Reshaping a three-helix-face minibinder against the response regulator MprA, one step at a time

The surface this binder covers on its target is largely greasy. One helix near the start of the target offers a row of valines and leucines, and beside it lies a loop rich in proline and phenylalanine. Charged and polar groups sit around the edges: a lysine and an aspartate in the loop, arginines and an asparagine on the helix. The target is the response regulator MprA from Synergistota, possibly one domain of it. Response regulators are bacterial signaling proteins, typically switched by phosphorylation. The binder is a minibinder of 64 residues.

Target sequence: MAKILVVDDAPVVRLLLQNLLRPMEDKGVELLFADDGHEALSVIKKERPTLVFLDIMMAGKSGYDVCETVKKVWGFDDVHIVFLTSRIHPSDRERGSRAGGEGHIAKPFDPEEILAKVREFIPLD

Starting binder sequence: RFRRRFRDGDEEFSEDDLEEYFSPEERSLFLRVFDYLHKENGGDISFSDFFRRILEEQEYYRRQ

In silico complex, binder last:
């Protein structure tokens, strides 16, 4: 029943994460994908995923804007958002926290960090 | 020899080939995901087979 949304504008990134996360589908997790912030908002509103891996640097709406909309405007406190970023400066961490984000993972990301966040928010057997 | 290189089971992709297809960030992620999956599958998935899978999936996506 749990749903994970991956938001990144690079197709190969989404495909690599799909391959990494495929075992979760065997445990009843649904994988969802979006390639920009506008699509991300549409999917989040419709599907209400438990966990979102959210690229910050996207054309149009940034990951921060998406997170603020979800957490502050819609009040979806049950949607957990983890940012994907090439920039892990203290000011970026503060900005993400103010937007309501629940962590940052540096790009290029470590598979174990992705999987650790999955385990943190999605109880699996 | 080029045609043989692209036949099923005959082509050996290596890390050097990643530069032809992926950006530096994408290459780094590719290698990290492969290393993880390789370890988790007891070494049963080869680098070349995984590389080919990603290229084939990317081509399928491009046709959509």
């Amino acid at each position: 029943m749990a749903k994970i949304l991956v938001v990144d504008d690079a197709p190969v990134v989404r495909l690599l994460l799909q391959n990494l996360l495929r075992p979760m589908e065997d445990k009843g997790v649904e994988l969802l994908f979006a390639d920009d912030g506008h699509e991300a908002l549409s999917v989040i509103k419709k599907e209400r995923p438990t966990l979102v891996f959210l690229d910050i640097m996207m054309a149009g709406k940034s990951g921060y804007d998406v997170c603020e909309t979800v957490k502050k405007v819609w009040g979806f406190d049950d949607v957990h958002i983890v940012f994907l970023t090439s920039r892990i400066h203290p000011s970026d961490r503060e900005r993400g926290s103010r937007a309501g984000g629940e962590g940052h993972i540096a790009k290029p990301f470590d598979p174990e960090e992705i999987l650790a966040k999955v385990r943190e928010f999605i109880p699996l057997d | 020899r080029f045609r043989r290189r692209f036949r099923d089971g005959d082509e050996e992709f290596s890390e050097d080939d990643l530069e032809e297809y992926f950006s530096p960030e994408e290459r780094s992620l590719f290698l990290r995901v492969f290393d993880y999956l390789h370890k988790e599958n007891g070494g049963d998935i080869s680098f070349s087979d995984f590389f080919r899978r990603i290229l084939e999936e990317q081509e399928y996506y491009r046709r959509q």

Every structure and every binding effect described here was calculated, and none was tested in the laboratory.

In the starting model, the binder's helix 3 lies against both parts of this surface. Its L29, F30 and V33 cover the target's L16, and L29 also meets V13 and F109. The side chain of binder R32 hydrogen-bonds to the backbone of target P108, while binder Y36 rests on L20, P111, E112 and L115. Binder E25 sits on K107. From helix 4, F50 and I54 reach L16, and E57 touches L15, hydrogen-bonds to N19 and forms a salt bridge with R22. In the loop before helix 3, binder F22 covers V12. Each step below makes substitutions in the best design so far, called the template, and a variant replaces the template only if it ranks higher.

The opening step is L37D/E57L/Y61E, with one substitution on helix 3 and two on helix 4. The variant is predicted to bind far more weakly, so the starting design remains the template. There, L37 only grazes target N19, Y61 has no lasting target contact, and E57 holds L15, N19 and R22. The variant's predicted placement is too uncertain to read new contacts from. Leucine at 57 cannot keep the charged and polar links, which may contribute, but three changes came together and none can be singled out.

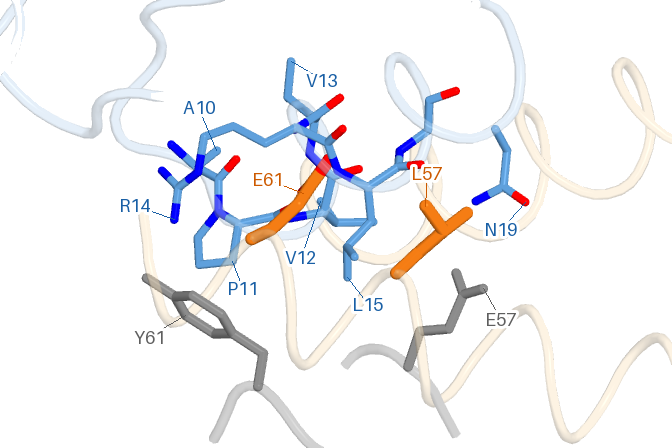
Close-up of E57L and Y61E, with the variant laid onto the earlier design's pose, old side chains in gray, new ones in orange, and target residues A10, P11, V12, V13, R14, L15, L16 and N19 in blue. In every panel, a dashed line is a polar contact in that particular model; a bond that most other predictions lack is treated as absent in the text.

Next comes Y36V/Q58M/Y61W, again spanning helices 3 and 4. Predicted affinity is about level with the template, which stays in place. The smaller V36 keeps L20 and P111 of the target but gives up E112 and L115. On helix 4, M58 settles on V12 and L15, which Q58 only brushed, and W61 gains L15. Binder R32 loses its packing against P108. The greasy gains on helix 4 may offset the losses on helix 3.

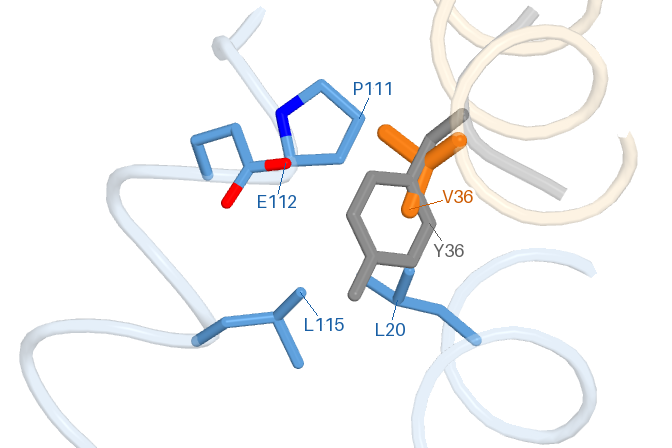
Close-up of Y36V beside target residues L20, P111, E112 and L115.

The step F22M/E25G/R53H touches the loop before helix 3, the start of that helix, and helix 4. It ranks about the same as the template, and the template is kept. M22 still covers target V12, as F22 did; both side chains are large and greasy. G25 has no side chain to lay on K107 and merely grazes P108. H53 gains a hydrogen bond to N19, where R53 had only a glancing contact. Elsewhere, binder I54 picks up L15 and Q58 picks up V12, so the unchanged ranking may again reflect a balance.

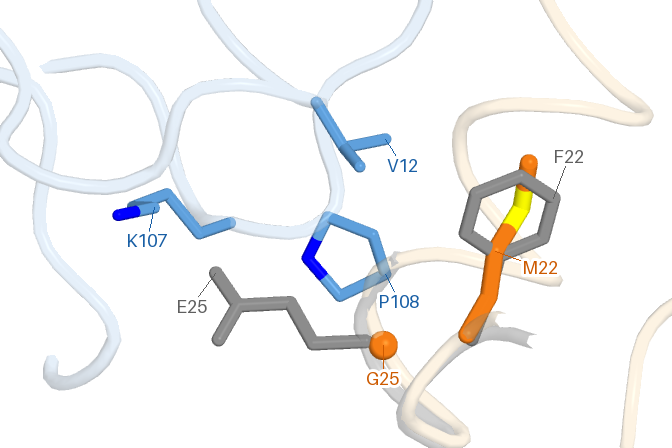
Close-up of E25G and F22M beside target residues V12, K107 and P108.

L29Q/V33M/I54V changes three greasy positions at the center of the interface. The variant is predicted to bind more weakly, and the template does not change. Q29 leaves V13, keeps L16 and F109, adds P108, and its side chain hydrogen-bonds to the backbone of F109. M33 spreads from L16 alone to L20, F109 and P111 as well. V54, shorter than isoleucine, now only skims L16. Despite the added contacts, a polar glutamine among greasy neighbors may be a poor trade, though the other two substitutions could share the cost.

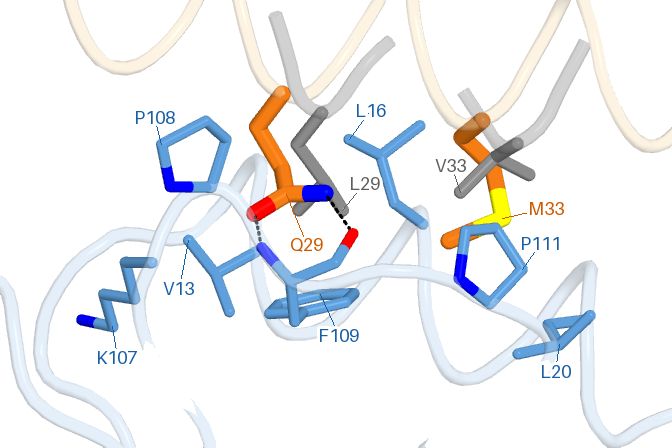
Close-up of L29Q and V33M beside target residues V13, L16, L20, K107, P108, F109 and P111.

With F13I/L29I/E57A, one substitution falls in a loop away from the target, one on helix 3 and one on helix 4. This variant is predicted to bind more tightly and becomes the new template. Position 13 has no steady target contact before or after. I29 keeps L16 and F109, exchanging V13 for P108. A57 stays on L15 but drops the hydrogen bond to N19 and the salt bridge with R22, while binder I54 gains L15. Those polar links may therefore matter less than they appear to, although the step does not show which substitution brings the improvement.

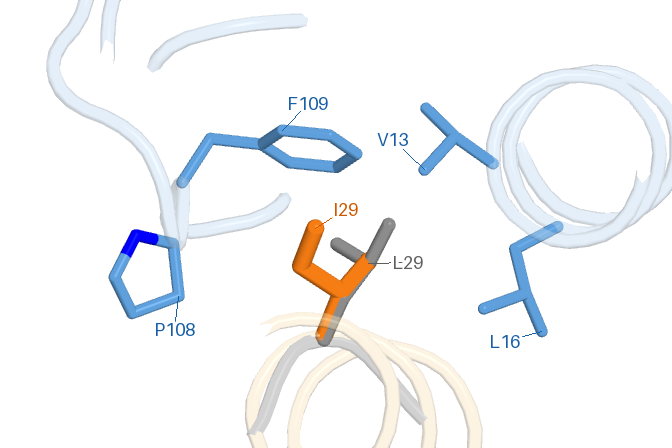
Close-up of L29I beside target residues V13, L16, P108 and F109.

E26Q/Y36R/F50I is built on that new template. It ranks far lower, so the template stands. Before the change, binder E26 lies on target V12, Y36 covers L20, P111, E112 and L115, and F50 covers L16 and N19. The model gives no trustworthy placement for the variant, so its contacts cannot be compared. Two aromatic rings are lost from the interface at once, which may leave greasy target surface poorly covered, but the separate effects remain unknown.

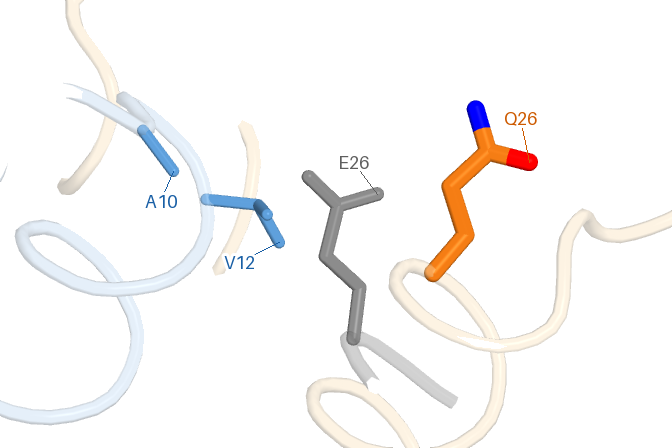
Close-up of E26Q, with the variant laid onto the earlier design's pose, beside target residues A10 and V12.

The step S28A/I45L/F51G puts one substitution at the interface, on helix 3, and two at positions without steady target contact. The variant is predicted to stabilize the complex relative to the template, and it takes over as template. A28 still rests on target P108, just as S28 did. Alanine is less polar than serine and may suit a proline neighbor better. Still, the contacts barely change, so they do not really explain the gain, and the substitutions at 45 and 51 may have a part in it.

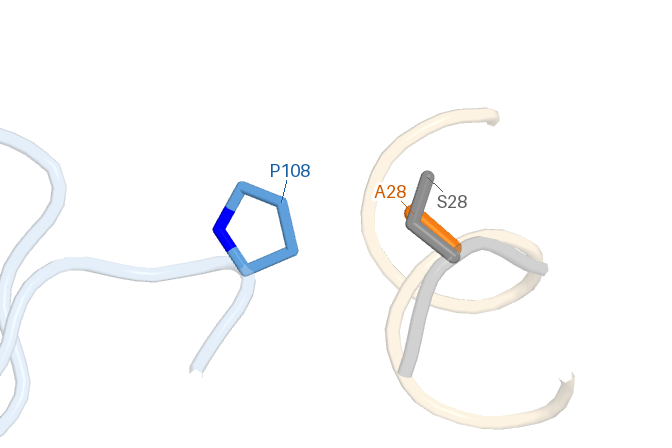
Close-up of S28A beside target residue P108.

F50V/Q58D changes two positions on helix 4. It is predicted to destabilize the complex severely, and the template is retained. V50 loses the steady contacts that F50 made with target L16 and N19. D58 keeps the same light touches on P11, V12 and L15 that Q58 had. Valine is much smaller than phenylalanine and probably leaves a gap over L16, though the new acid at 58 cannot be cleared of blame.

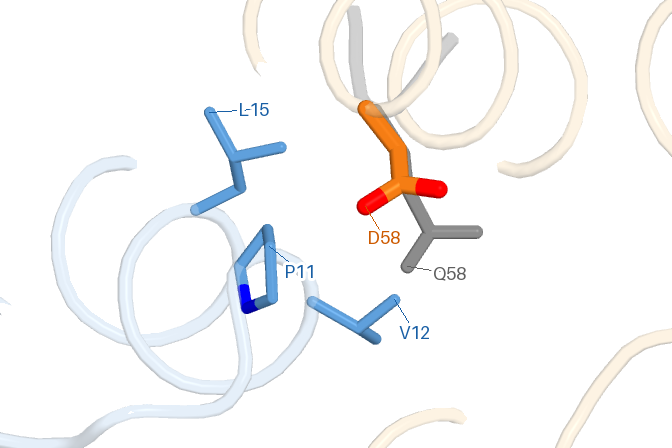
Close-up of Q58D beside target residues P11, V12 and L15.

In F22E/A28H/Y61F, the substitutions fall in the loop before helix 3, on helix 3 and on helix 4. Predicted affinity falls sharply, and the template holds. Yet the contacts look intact: E22 remains on target V12, H28 remains on P108, and F61 keeps L15 while adding P11. Binder L37 even gains L20, and Q58 gains V12. The contact pattern does not account for the drop. One possibility is that a charged glutamate is a poor partner for greasy V12 even while touching it.

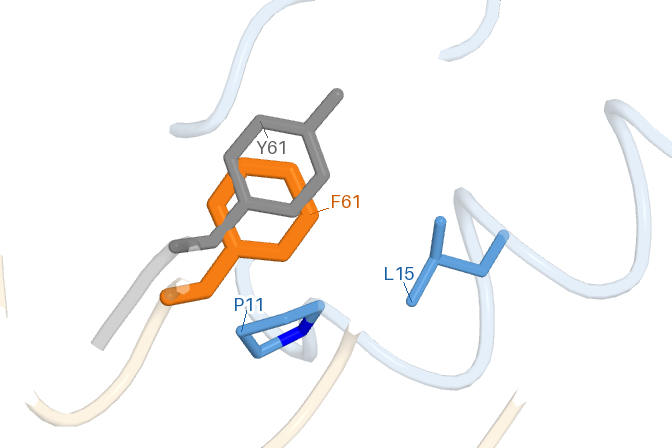
Close-up of Y61F beside target residues P11 and L15.

I29M/V33Y/A57V enlarges or reshapes three side chains facing the target. The variant is predicted to bind far more weakly, so nothing is carried forward. M29 touches V13, L16, L17 and F109 but leaves P108. Y33 reaches L16, L17, L20, F109, D110 and P111, and its side chain hydrogen-bonds to the backbone of F109. V57 stays on L15, and binder I54 adds V12. Meanwhile E25 loses its salt bridge with K107, R32 loses P111, and Y61 loses L15. The extra bulk may push neighboring contacts out of place, a reminder that more contacts need not mean a better predicted fit.

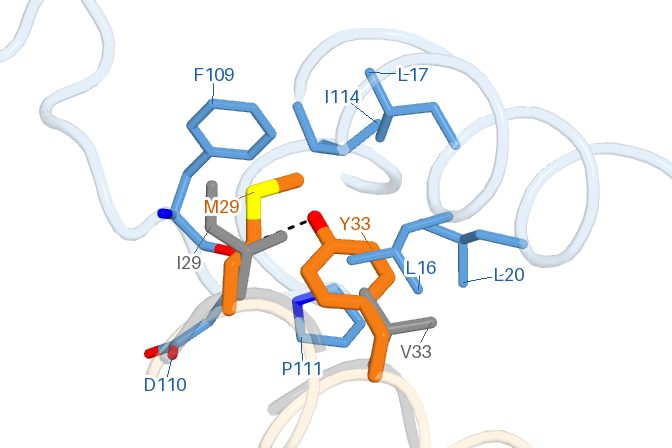
Close-up of V33Y and I29M beside target residues L16, L17, L20, F109, D110, P111 and I114.

H38D/Q58E/Y61E introduces three acids, one on helix 3 and two on helix 4. The ranking is essentially unchanged, and the template stays. Position 38 makes no steady target contact in either design, and E58 touches P11, V12 and L15 as lightly as Q58 did. The clear change is at 61, where the tyrosine's packing on L15 gives way to a salt bridge between E61 and target R14. Opposite charges attract, so this link may make up for the greasy contact that was lost.

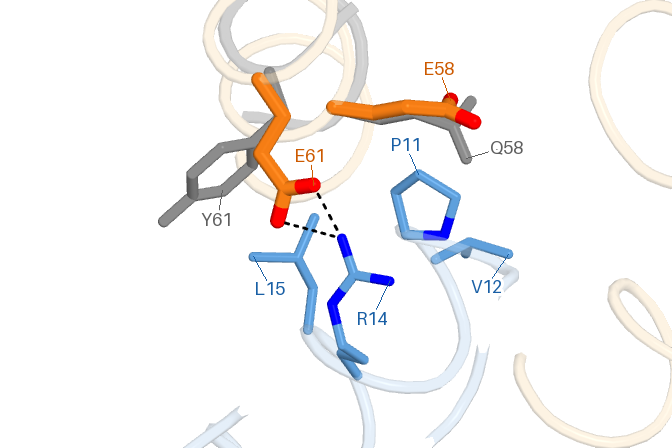
Close-up of Y61E and Q58E beside target residues P11, V12, R14 and L15.

Y21L/Q58Y combines a helix 2 substitution with one on helix 4. It comes out nearly even with the template, which is kept. Neither Y21 nor L21 has a steady target contact. Y58 packs against target P11 and V12, where Q58 gave only a light touch. The aromatic ring offers more greasy surface than glutamine, but in this pairing the added contact brings no clear predicted benefit.

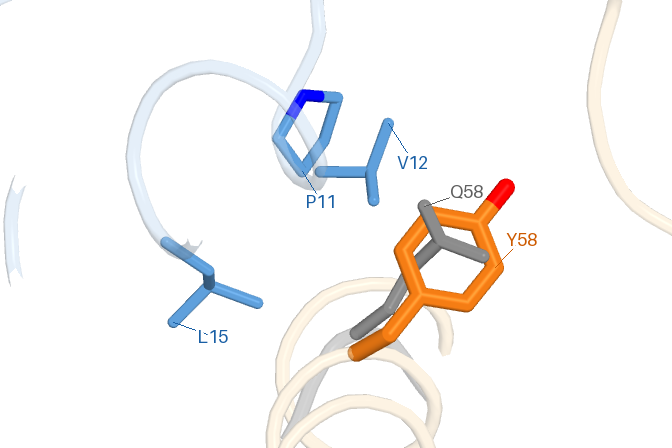
Close-up of Q58Y beside target residues P11, V12 and L15.

The next combination, F22I/F30K/R32V, spans the loop before helix 3 and the helix itself. It ranks far below the template, which remains. In the template, F22 covers target V12 and F30 covers L16. The side chain of R32 hydrogen-bonds to the backbone of P108, packs on P108 and P111, and pairs with D110. No reliable arrangement emerges for the variant. Valine has neither the charge nor the polar group to replace what arginine does at 32, which may be part of the loss, but lysine at 30 and isoleucine at 22 changed too.

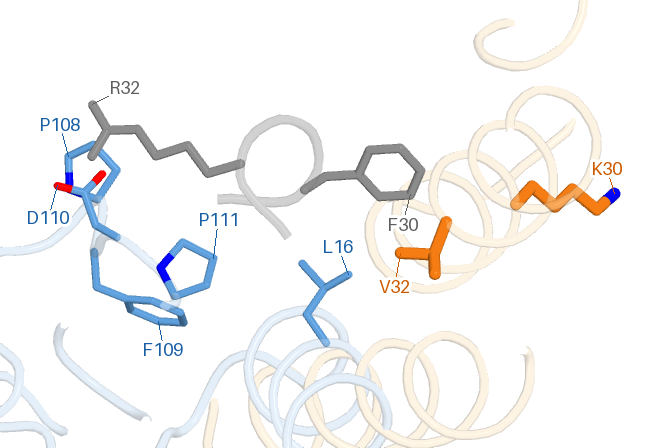
Close-up of R32V and F30K, with the variant laid onto the earlier design's pose, beside target residues L16, P108, F109, D110 and P111.

F22S/E25L works at the same end of the binder. The variant is predicted to bind far more weakly, and the template is unchanged. S22 loses its hold on target V12. L25 packs on K107 and P108 but gives up E25's hydrogen bond to S86 and salt bridge with K107. Serine is small and polar, so V12 is probably left uncovered; how much the change at 25 adds is not separable here.

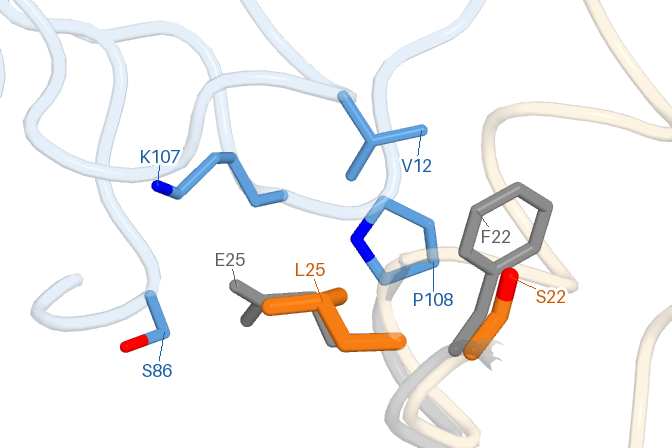
Close-up of E25L and F22S beside target residues V12, S86, K107 and P108.

I29V/V33T/L37A alters three helix 3 positions. It is predicted to destabilize the complex strongly, so the template persists. The template's I29 sits on L16, P108 and F109, V33 on L16, and L37 on N19, all on the target. The variant's pose is too doubtful to show what replaces these contacts. Two of the new side chains are smaller and the third is more polar, so the greasy cover may be thinned, with no way to divide the effect among them.

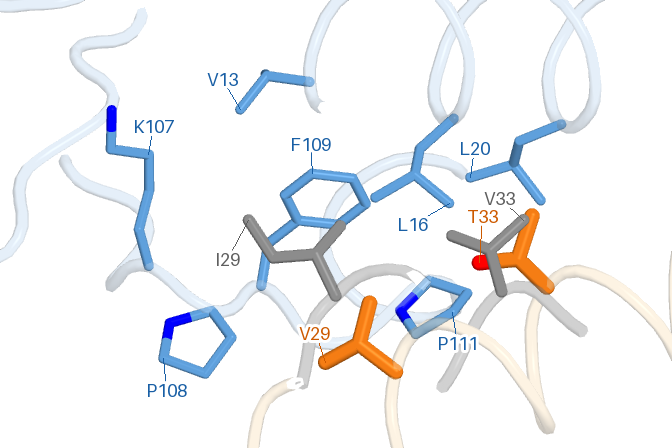
Close-up of I29V and V33T beside target residues V13, L16, L20, K107, P108, F109 and P111.

R1D/D44R swaps charge at two loop positions. Predicted affinity hardly moves, and the template is kept. Neither position has a steady target contact before or after. With both side chains away from the interface, a neutral result is unsurprising.

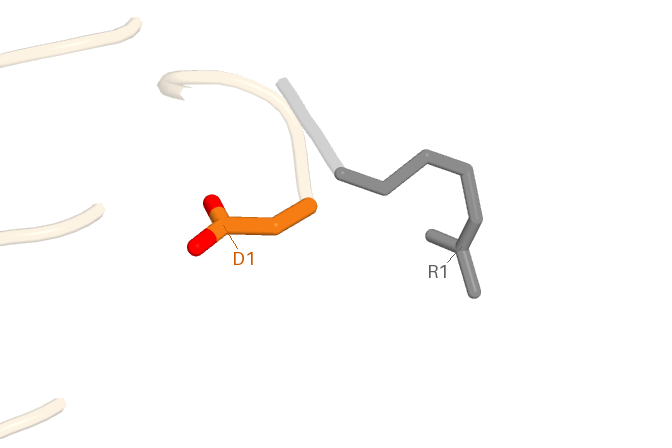
Close-up of R1D, with no target residue close enough to be drawn.

D44R/Q58Y joins a loop substitution to one on helix 4. The variant ranks higher than the template and replaces it. R44 still has no steady target contact, while Y58 now packs on target P11, which Q58 only brushed. An aromatic ring against a proline is a plausible source of the gain. However, each substitution was roughly neutral when paired with a different partner, so the contacts do not settle why this pair does better.

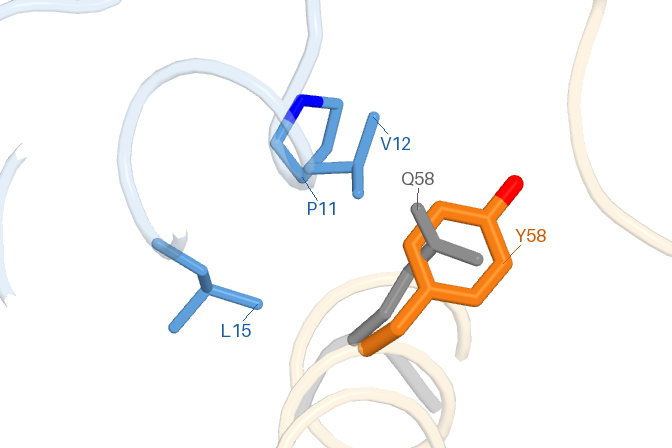
Close-up of Q58Y beside target residues P11, V12 and L15.

L37I/R53F/Y61K makes one substitution on helix 3 and two on helix 4. Predicted affinity falls far below that of the template, which stays. In the template, L37 packs on target N19, Y61 packs on L15, and R53 sits near R22, a like charge that should be unfavorable. Removing that charge does not rescue the variant, whose predicted position is unclear. Lysine at 61 could bring a new positive charge toward target R14, but this is only one candidate among three changes.

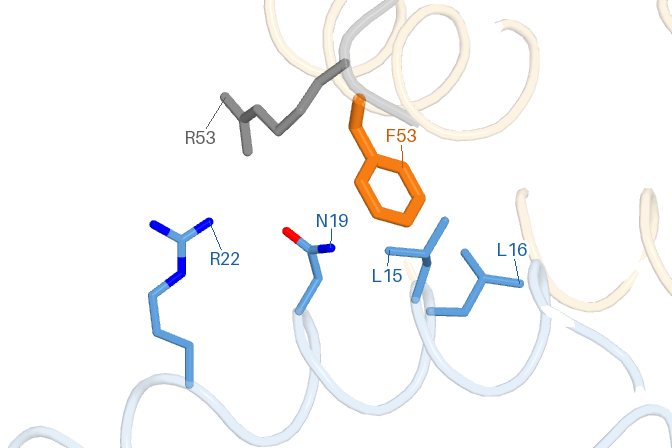
Close-up of R53F beside target residues L15, L16, N19 and R22.

E26R/L37M/F50M again pairs helix 3 with helix 4. It ranks far lower, and the template is not replaced. That template has E26 on target V12, L37 on N19, and F50 on L16 and N19. The model cannot place the variant with confidence, so no new contacts can be described. Methionine is greasy but lacks phenylalanine's ring, which may matter over L16; the other two substitutions leave that unproven.

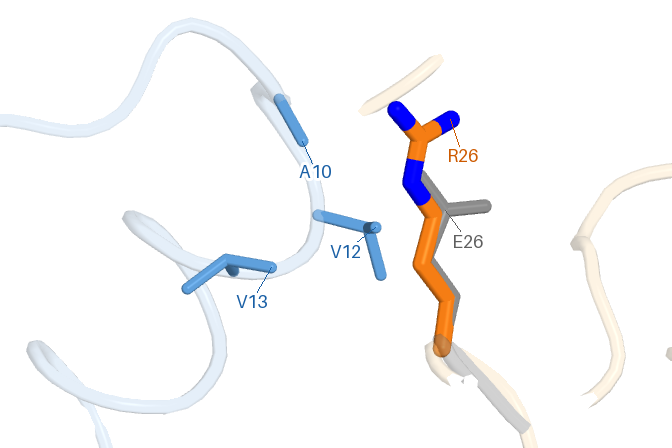
Close-up of E26R beside target residues A10, V12 and V13.

The best design overall is therefore the one that arose from D44R/Q58Y. It carries F13I, S28A, L29I, D44R, I45L, F51G, E57A and Q58Y relative to the starting binder, and it is predicted to bind far more tightly than that starting point, with a confidently modelled interface.

Best binder sequence: RFRRRFRDGDEEISEDDLEEYFSPEERAIFLRVFDYLHKENGGRLSFSDFGRRILEAYEYYRRQ

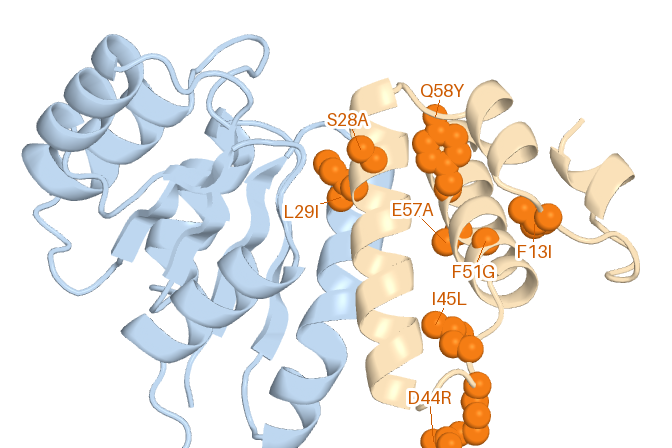
The whole final complex, with the target in pale blue, the binder in pale orange, and the side chains that differ from the start shown as orange spheres.

What this target wants from a binder, as far as the predictions show, is a well-fitted greasy core. The central positions are 29, 30, 33, 50 and 54, which gather around target L16. The predictions favor isoleucine at 29, while glutamine, methionine and valine there all appeared in weaker variants. They favor keeping valine at 33, since methionine, tyrosine and threonine came only with losses. Phenylalanine at 50 looks especially worth keeping: isoleucine, valine and methionine each featured in a steep drop, though always alongside other changes.

Around that core, position 22 needs a large greasy side chain over V12. Phenylalanine and methionine ranked alike, whereas variants with glutamate, serine or isoleucine fell far behind. A small alanine serves at 28 against P108 and at 57 against L15. Arginine at 32 supplies polar and charged links to the loop, and its one tested replacement, valine, came in a failing group. Tyrosine at 36 covers a broad patch, but valine was tolerated there.

The rim is more forgiving. Position 58 accepted methionine, glutamate or tyrosine without a predicted loss, and tyrosine belongs to the best design. Position 61 accepted tryptophan, or glutamate facing R14. At 25, glutamate can pair with K107, yet glycine ranked about the same, so that link does not look essential. What the predictions advise against is putting charge or small polar groups over the greasy patch, shrinking the phenylalanine at 50, or crowding the center with bulk just to collect contacts. Because most substitutions were tried in groups, these are leanings to test one at a time, not settled rules.